# Mutations in a minibinder against a Gordonibacter ASCH domain-containing protein

The binder covers a largely helical surface of an ASCH domain-containing protein from Gordonibacter sp., where aromatic and aliphatic side chains lie among charged ones. The binder has 88 residues in four helices. All structures and effects on binding are computed, and none has been tested experimentally.

Target sequence: MTDHEGQLKCLSFQEPYATLIVLGHKTIECRTRSIQTPIKDLVVCASKTASAYYPIDGLAYGFAIGLVDVVDREPFTKGHREAAMMSRMPDKKSNAWKLENARLIKPFPVKATASFFYVEHEIEVLSTNRQAYFEHYSDIIVNDDNLATESIEAFFGDLGELWEMFAL

Starting binder: MRVRLLRSLARDLRESREKLEREGSREAVVAGIRLINYVAGIFAYFDFAEEYEEIEDPEEKEEFRRAMLEVLRELERLRDAINRARRA

Co-folded model of the target and the binder:
């Protein structure tokens, strides 16, 4: 029987949700799975899977990026949507996992499986300074050639509609 | 609630621009580009225009509008700072 003692408990989240969690903006996770709480020091991992959502270049896909505590869970209701960063109710009856104490860590690569998975790794908690978070990634996941002007130019081209709506 | 996110994004963009302007380093340029891509992903993933249109309270609506304009301004300023640093 495999013993997980001394290992880090990890869970994969799609971006941008993984980043929103570790930066403290998303404080509710919506999952159909019921869990025992509390879970202390859950390692938040950015999923490699971005095909269902707009891919965000420069995020640490496939890396552990932070820690969060799951302090409670309850049935998911309409009042949870904003903290979960959701615009609509889930299709299935779901749980609201209450998240607290989000912390950034020095990122490290993971090979995630379905559901919870376990790894051995040293944890280095980083400053809560968000600028330091993005600078730290430059040392690990830098594709200097592919921080490309073309994708940035396309984004800025798309901002015109927002400028028209909000400036007028 | 989205107003807090928008203000946080604007602050992060401004701080990245200010650091880039002070240091001019490759690391600061890369961090700025990564931050812009993160903001782009947030904008692509959430429909802020729809959320704005649905706000009924005029004071809240104006607060959202001002926060969004600040993000847009700092996005352009950071892009310009990145472009200057890459030409230097």
């Amino acid at each position: 029987m495999t013993d997980h003692e001394g290992q880090l408990k990890c869970l994969s989240f799609q971006e941008p949700y993984a980043t929103l969690i570790v930066l403290g903006h998303k404080t509710i996770e919506c999952r159909t799975r019921s869990i025992q709480t509390p879970i202390k020091d859950l390692v938040v991992c950015a999923s490699k899977t971005a095909s269902a959502y707009y891919p965000i270049d420069g995020l640490a896909y496939g890396f552990a990026i932070g820690l969060v505590d799951v302090v409670d869970r309850e049935p998911f209701t309409k009042g949870h949507r904003e903290a979960a960063m959701m615009s609509r109710m889930p299709d299935k009856k779901s749980n609201a996992w209450k998240l607290e104490n989000a912390r950034l860590i020095k990122p490290f690569p993971v090979k995630a499986t379905a559901s919870f998975f376990y790894v051995e790794h040293e944890i280095e908690v980083l400053s809560t300074n968000r600028q330091a978070y993005f600078e730290h990634y430059s040392d690990i996941i830098v594709n200097d050639d592919n921080l490309a002007t073309e994708s940035i130019e396309a984004f800025f081209g798309d901002l015109g509609e927002l400028w028209e709506m909000f400036a007028l | 609630m989205r107003v807090r996110l928008l203000r946080s994004l604007a602050r992060d963009l401004r701080e990245s621009r200010e650091k880039l302007e002070r240091e001019g380093s490759r690391e600061a340029v890369v961090a700025g580009i990564r931050l812009i891509n993160y903001v782009a992903g947030i904008f692509a993933y959430f429909d802020f225009a729809e959320e704005y249109e649905e706000i009924e309270d005029p004071e809240e609506k104006e607060e959202f509008r001002r926060a969004m304009l600040e993000v847009l301004r700092e996005l352009e300023r950071l892009r310009d700072a990145i472009n200057r640093a890459r030409r230097a």

Each step mutates the running best and is compared with it. Mutations always refer to the binder.

Step 1. Met1Gly + Arg2His + Val30Ile outperforms the starting design by a wide margin in silico and becomes the running best. Met1 contacted target Glu82, whereas Gly1 forms a backbone hydrogen bond with target His25. His2 hydrogen-bonds to target Glu82 and packs against Met85, both only grazed by Arg2. In helix 2, Ile30 loses valine's contacts with target Ser138 and Leu147. A better-seated N-terminus may explain the gain, but no mutation can be credited individually.

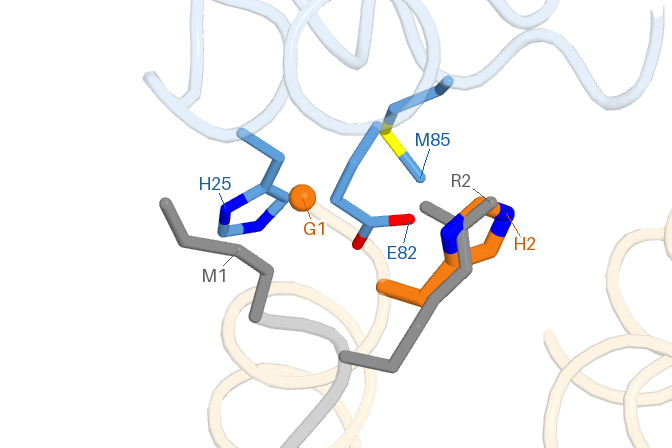
Arg2His and Met1Gly near target His25, Glu82 and Met85, with old side chains gray, new ones orange and target residues blue. Dashes in these pictures mark polar contacts in a single prediction; the discussion ignores those that don't recur across predictions.

Step 2. Arg4Glu outperforms the running best in silico and is carried forward. In helix 1, arginine's hydrogen bond to the backbone of target Gly24 gives way to a marginal contact with His25. Elsewhere, binder Glu51 gains a salt bridge with target Arg81, and binder Phe43 reaches Leu159. The benefit is probably indirect, since the local contacts do not explain it.

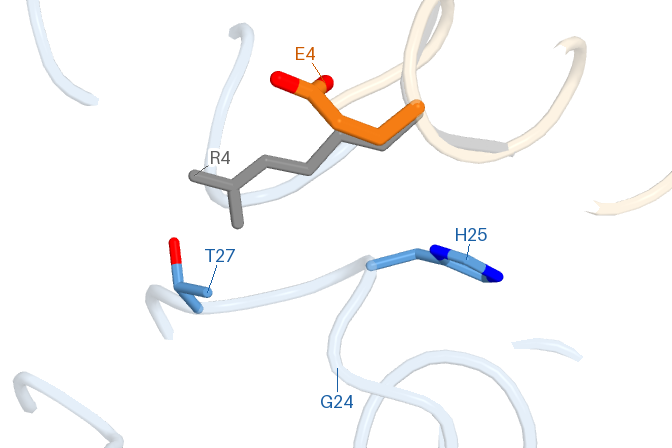
Arg4Glu beside target Gly24, His25 and Thr27.

Step 3. Glu4Arg + Ile33Ser + Leu72Met underperforms heavily in silico and is discarded. Arg4 finds no stable partner, and the small, polar Ser33 gives up isoleucine's packing against target Leu147. Met72 keeps leucine's hydrophobic contacts and adds target Phe166. The hydrogen bonds of binder Gly1 and His2 disappear. Undoing step 2 plausibly contributes, but the three effects cannot be separated.

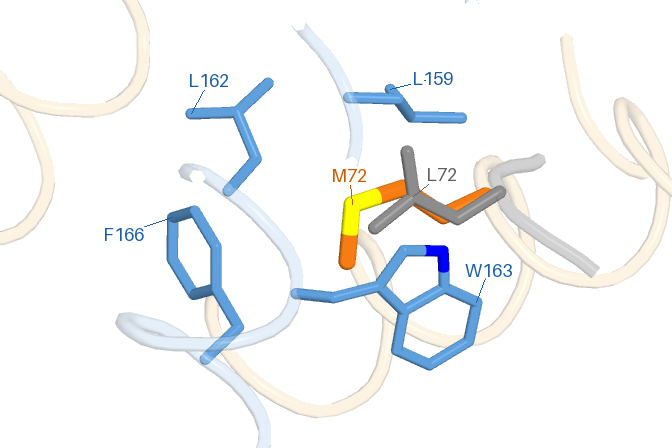
Leu72Met among target Leu159, Leu162, Trp163 and Phe166.

Step 4. With Leu5Thr, the design falls far below the running best in silico. Leu5, in helix 1, packs against target Leu20, His25 and Met85, while threonine reaches only His25. Binder residues 1 and 2 also lose contacts, suggesting that leucine's longer nonpolar side chain holds the N-terminus in place.

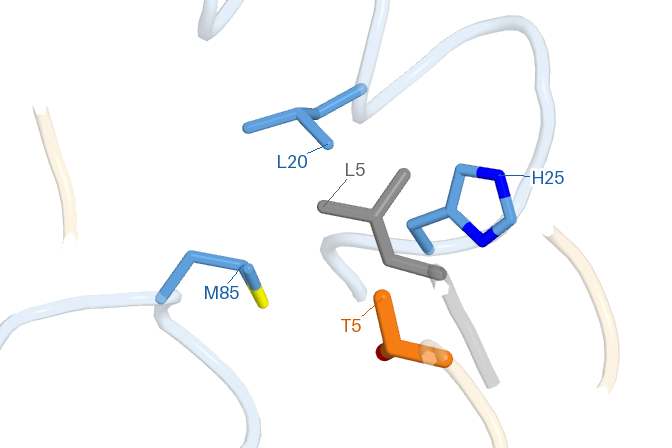
Leu5Thr with target Leu20, His25 and Met85.

Step 5. Glu51Asp underperforms in silico. From helix 3, glutamate forms a salt bridge with target Arg81, despite the nearby negative charge of Glu82. Aspartate makes no lasting target contact. It has the same charge but is one methylene shorter, so reach is the likely problem.

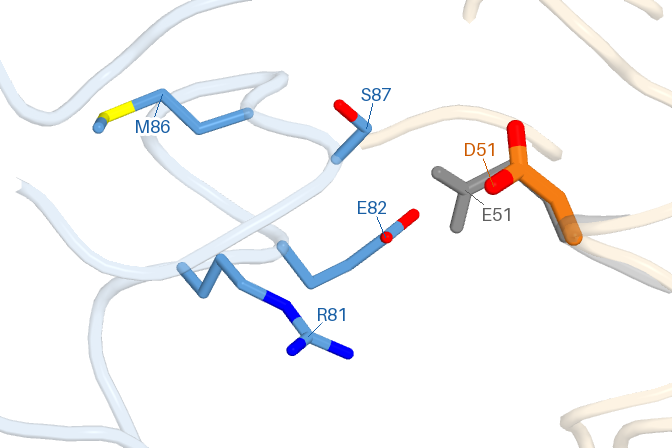
Glu51Asp near target Arg81, Glu82, Met86 and Ser87.

Step 6. Glu53Asp performs about level with the running best in silico and is not adopted. Glutamate, also in helix 3, rests against target Met165, which aspartate only brushes. No salt bridge is at stake here, and the packing appears to contribute little.

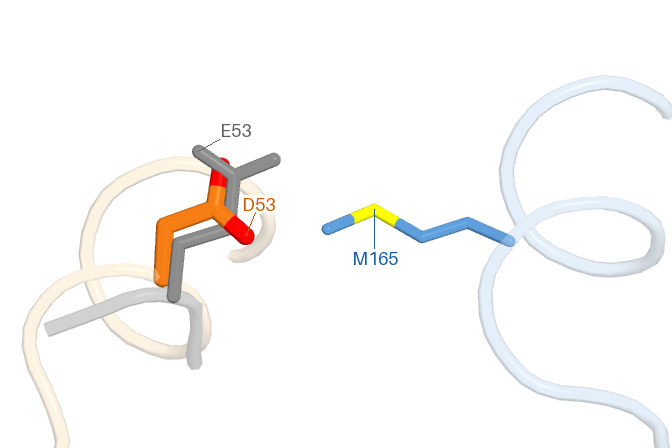
Glu53Asp beside target Met165.

Step 7. His2Asp substantially underperforms in silico. Histidine's hydrogen bonds to target Glu82 and its packing against Met85 shrink to marginal contacts, and binder Gly1 and Leu5 lose interactions too. Aspartate's side chain cannot donate a hydrogen bond and is probably repelled by Glu82, which may dislodge the start of helix 1.

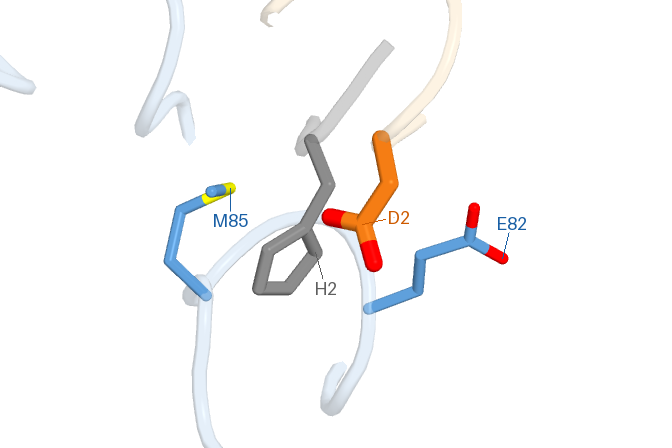
His2Asp facing target Glu82 and Met85.

Step 8. The Lys19Asn variant underperforms the running best in silico. Lys19, farther along helix 1, forms a salt bridge with target Glu135. The shorter, neutral asparagine only skims target Gln131, so the missing charge pair is the simplest explanation.

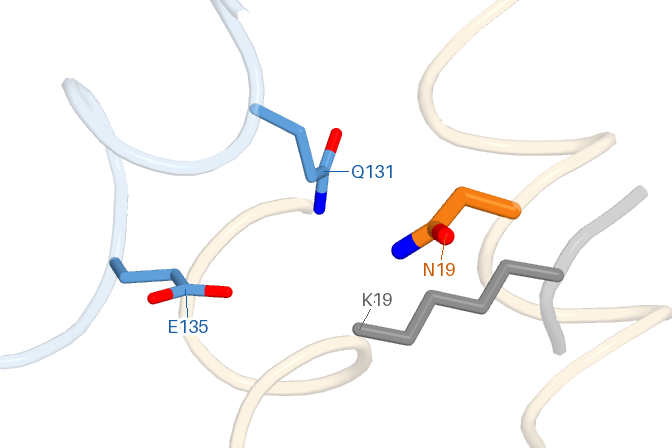
Lys19Asn near target Gln131 and Glu135.

Step 9. For Leu72Glu, the in silico result is far below the running best. Leucine projects from helix 4 onto target Leu159, Leu162 and Trp163, and glutamate retains only Trp163. The change likely costs both nonpolar packing and the energy of stripping water from a carboxylate in a hydrophobic patch.

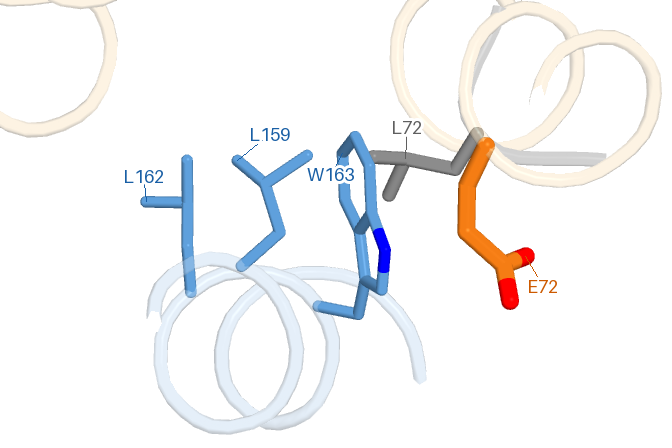
Leu72Glu against target Leu159, Leu162 and Trp163.

Step 10. Arg34Gly underperforms in silico. Arginine, in helix 2, hydrogen-bonds to target Ser138 and forms a salt bridge with Asp144, while glycine makes only glancing contacts. The hydrogen bonds of binder Gly1 and His2 also vanish. Removing the whole side chain may both loosen the fit and destabilize the helix, as glycine often does.

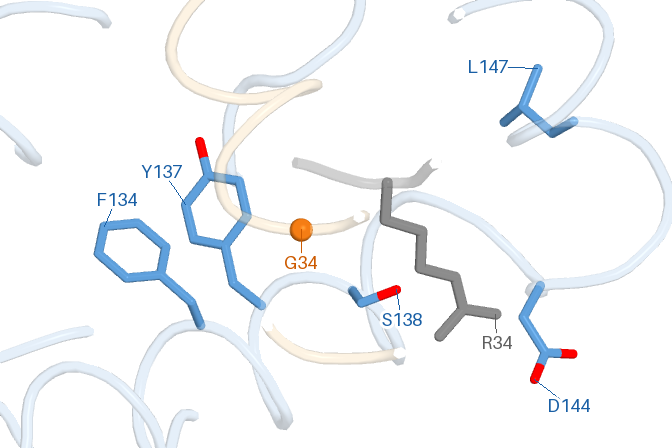
Arg34Gly near target Phe134, Tyr137, Ser138, Asp144 and Leu147.

Step 11. Arg34Lys roughly matches the running best in silico, and arginine is retained. Lysine lies loosely against target Ser138, Val142 and Leu147, without arginine's hydrogen bond or salt bridge. Those bonds therefore seem dispensable. Taken with step 10, this suggests that a long, basic, helix-compatible residue is sufficient.

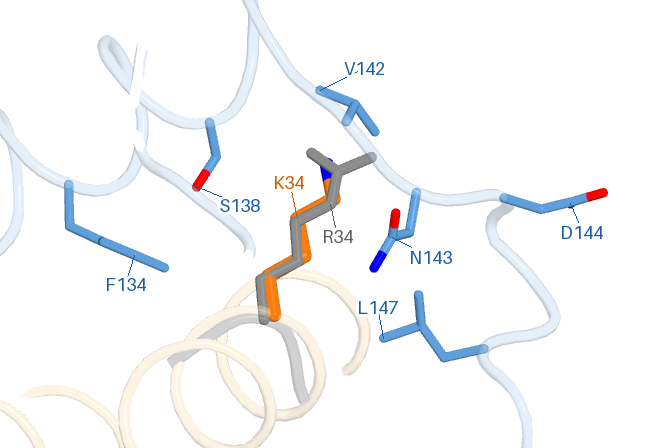
Arg34Lys near target Phe134, Ser138, Asp144 and Leu147.

Step 12. Glu76Leu underperforms by a large margin in silico. Glutamate, in helix 4, packs against target Phe156 and Trp163 and hydrogen-bonds to the latter. Leucine keeps Phe156 but trades Trp163 for Leu159, while binder Ile36 and Phe43 lose contacts with target Phe155 and Leu159, respectively. The branched nonpolar side chain may disturb the surrounding packing, even though its neighbors are hydrophobic.

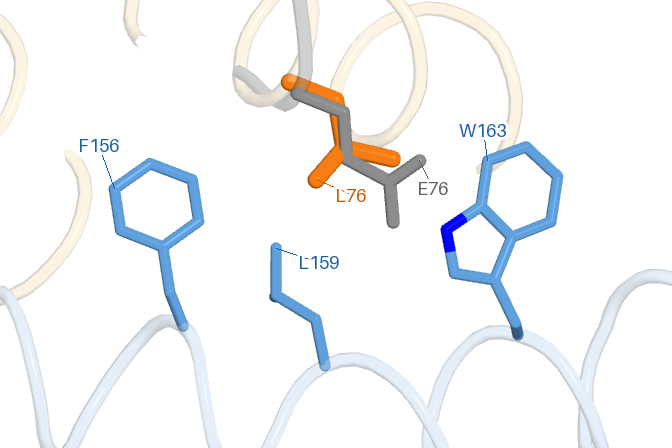
Glu76Leu with target Phe156, Leu159 and Trp163.

Step 13. Met68Val leaves the design far behind the running best in silico. Both side chains pack against target Phe166 from helix 4, so the local contacts do not account for the loss. The distant hydrogen bonds of binder Gly1 and His2 disappear, hinting that the shorter, β-branched valine alters how the helical bundle sits.

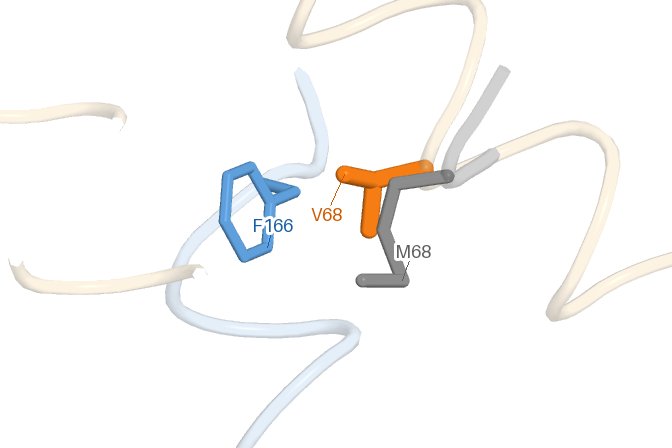
Met68Val beside target Phe166.

Step 14. Arg79Lys outperforms the running best in silico and replaces it. Both residues lie against target Phe156 from helix 4, and the contacts give no clear reason for the gain. Binder Arg34 picks up packing against target Phe134, while binder Glu76 loses its contacts with Trp163. That hydrogen bond thus seems inessential, and its loss alone is unlikely to explain step 12.

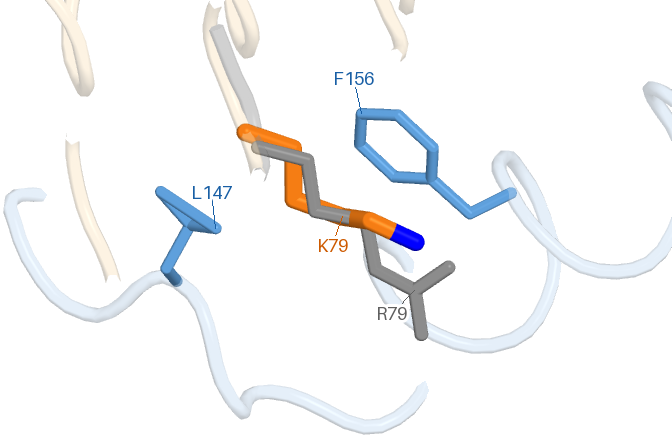
Arg79Lys near target Leu147 and Phe156.

Step 15. In silico, Ala40Glu strongly underperforms the running best. Alanine in helix 2 sits against target Phe155. Glutamate keeps that contact but brings bulk and charge to a nonpolar surface, and binder Gly1 and His2 lose hydrogen bonds. Crowding or charge burial probably shifts the binder.

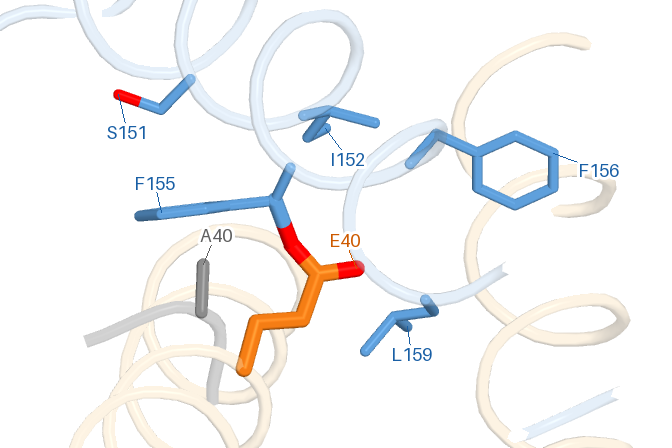
Ala40Glu among target Ser151, Ile152, Phe155, Phe156 and Leu159.

The best design overall comes from step 14 and carries Met1Gly + Arg2His + Arg4Glu + Val30Ile + Arg79Lys. It far outperforms the starting design in silico, and its interface is predicted with confidence.

Final binder: GHVELLRSLARDLRESREKLEREGSREAVIAGIRLINYVAGIFAYFDFAEEYEEIEDPEEKEEFRRAMLEVLRELERLKDAINRARRA

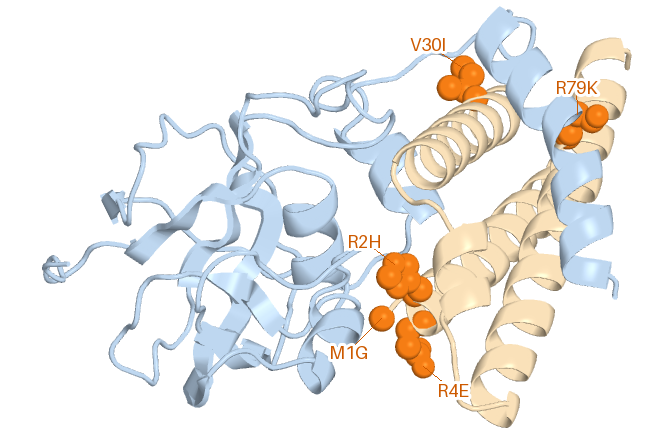
The final complex, with the target pale blue, the binder pale orange and side chains that differ from the start as orange spheres.

The predictions favor close, mainly nonpolar packing over the target patch formed by Phe155, Phe156, Leu159, Leu162, Trp163 and Phe166. On the binder, this means a small residue at position 40, leucine at 72 and methionine over valine at 68, supported by the unmutated Phe43, Leu69 and Leu75. Near that patch, glutamate is preferred to leucine at 76, and lysine to arginine at 79.

At target Leu20, His25, Glu82 and Met85, the models favor binder Leu5 for packing and His2 for hydrogen bonding, with glutamate over arginine at position 4. Long charged side chains suit the polar contacts: binder Lys19 for target Glu135, and binder Glu51 for target Arg81. Position 34 accepts arginine or lysine, and position 53 either acidic residue.

The predictions argue against negative charge at binder positions 2, 40 and 72, glycine at 34, and shortened side chains at 5, 19, 51 and 68.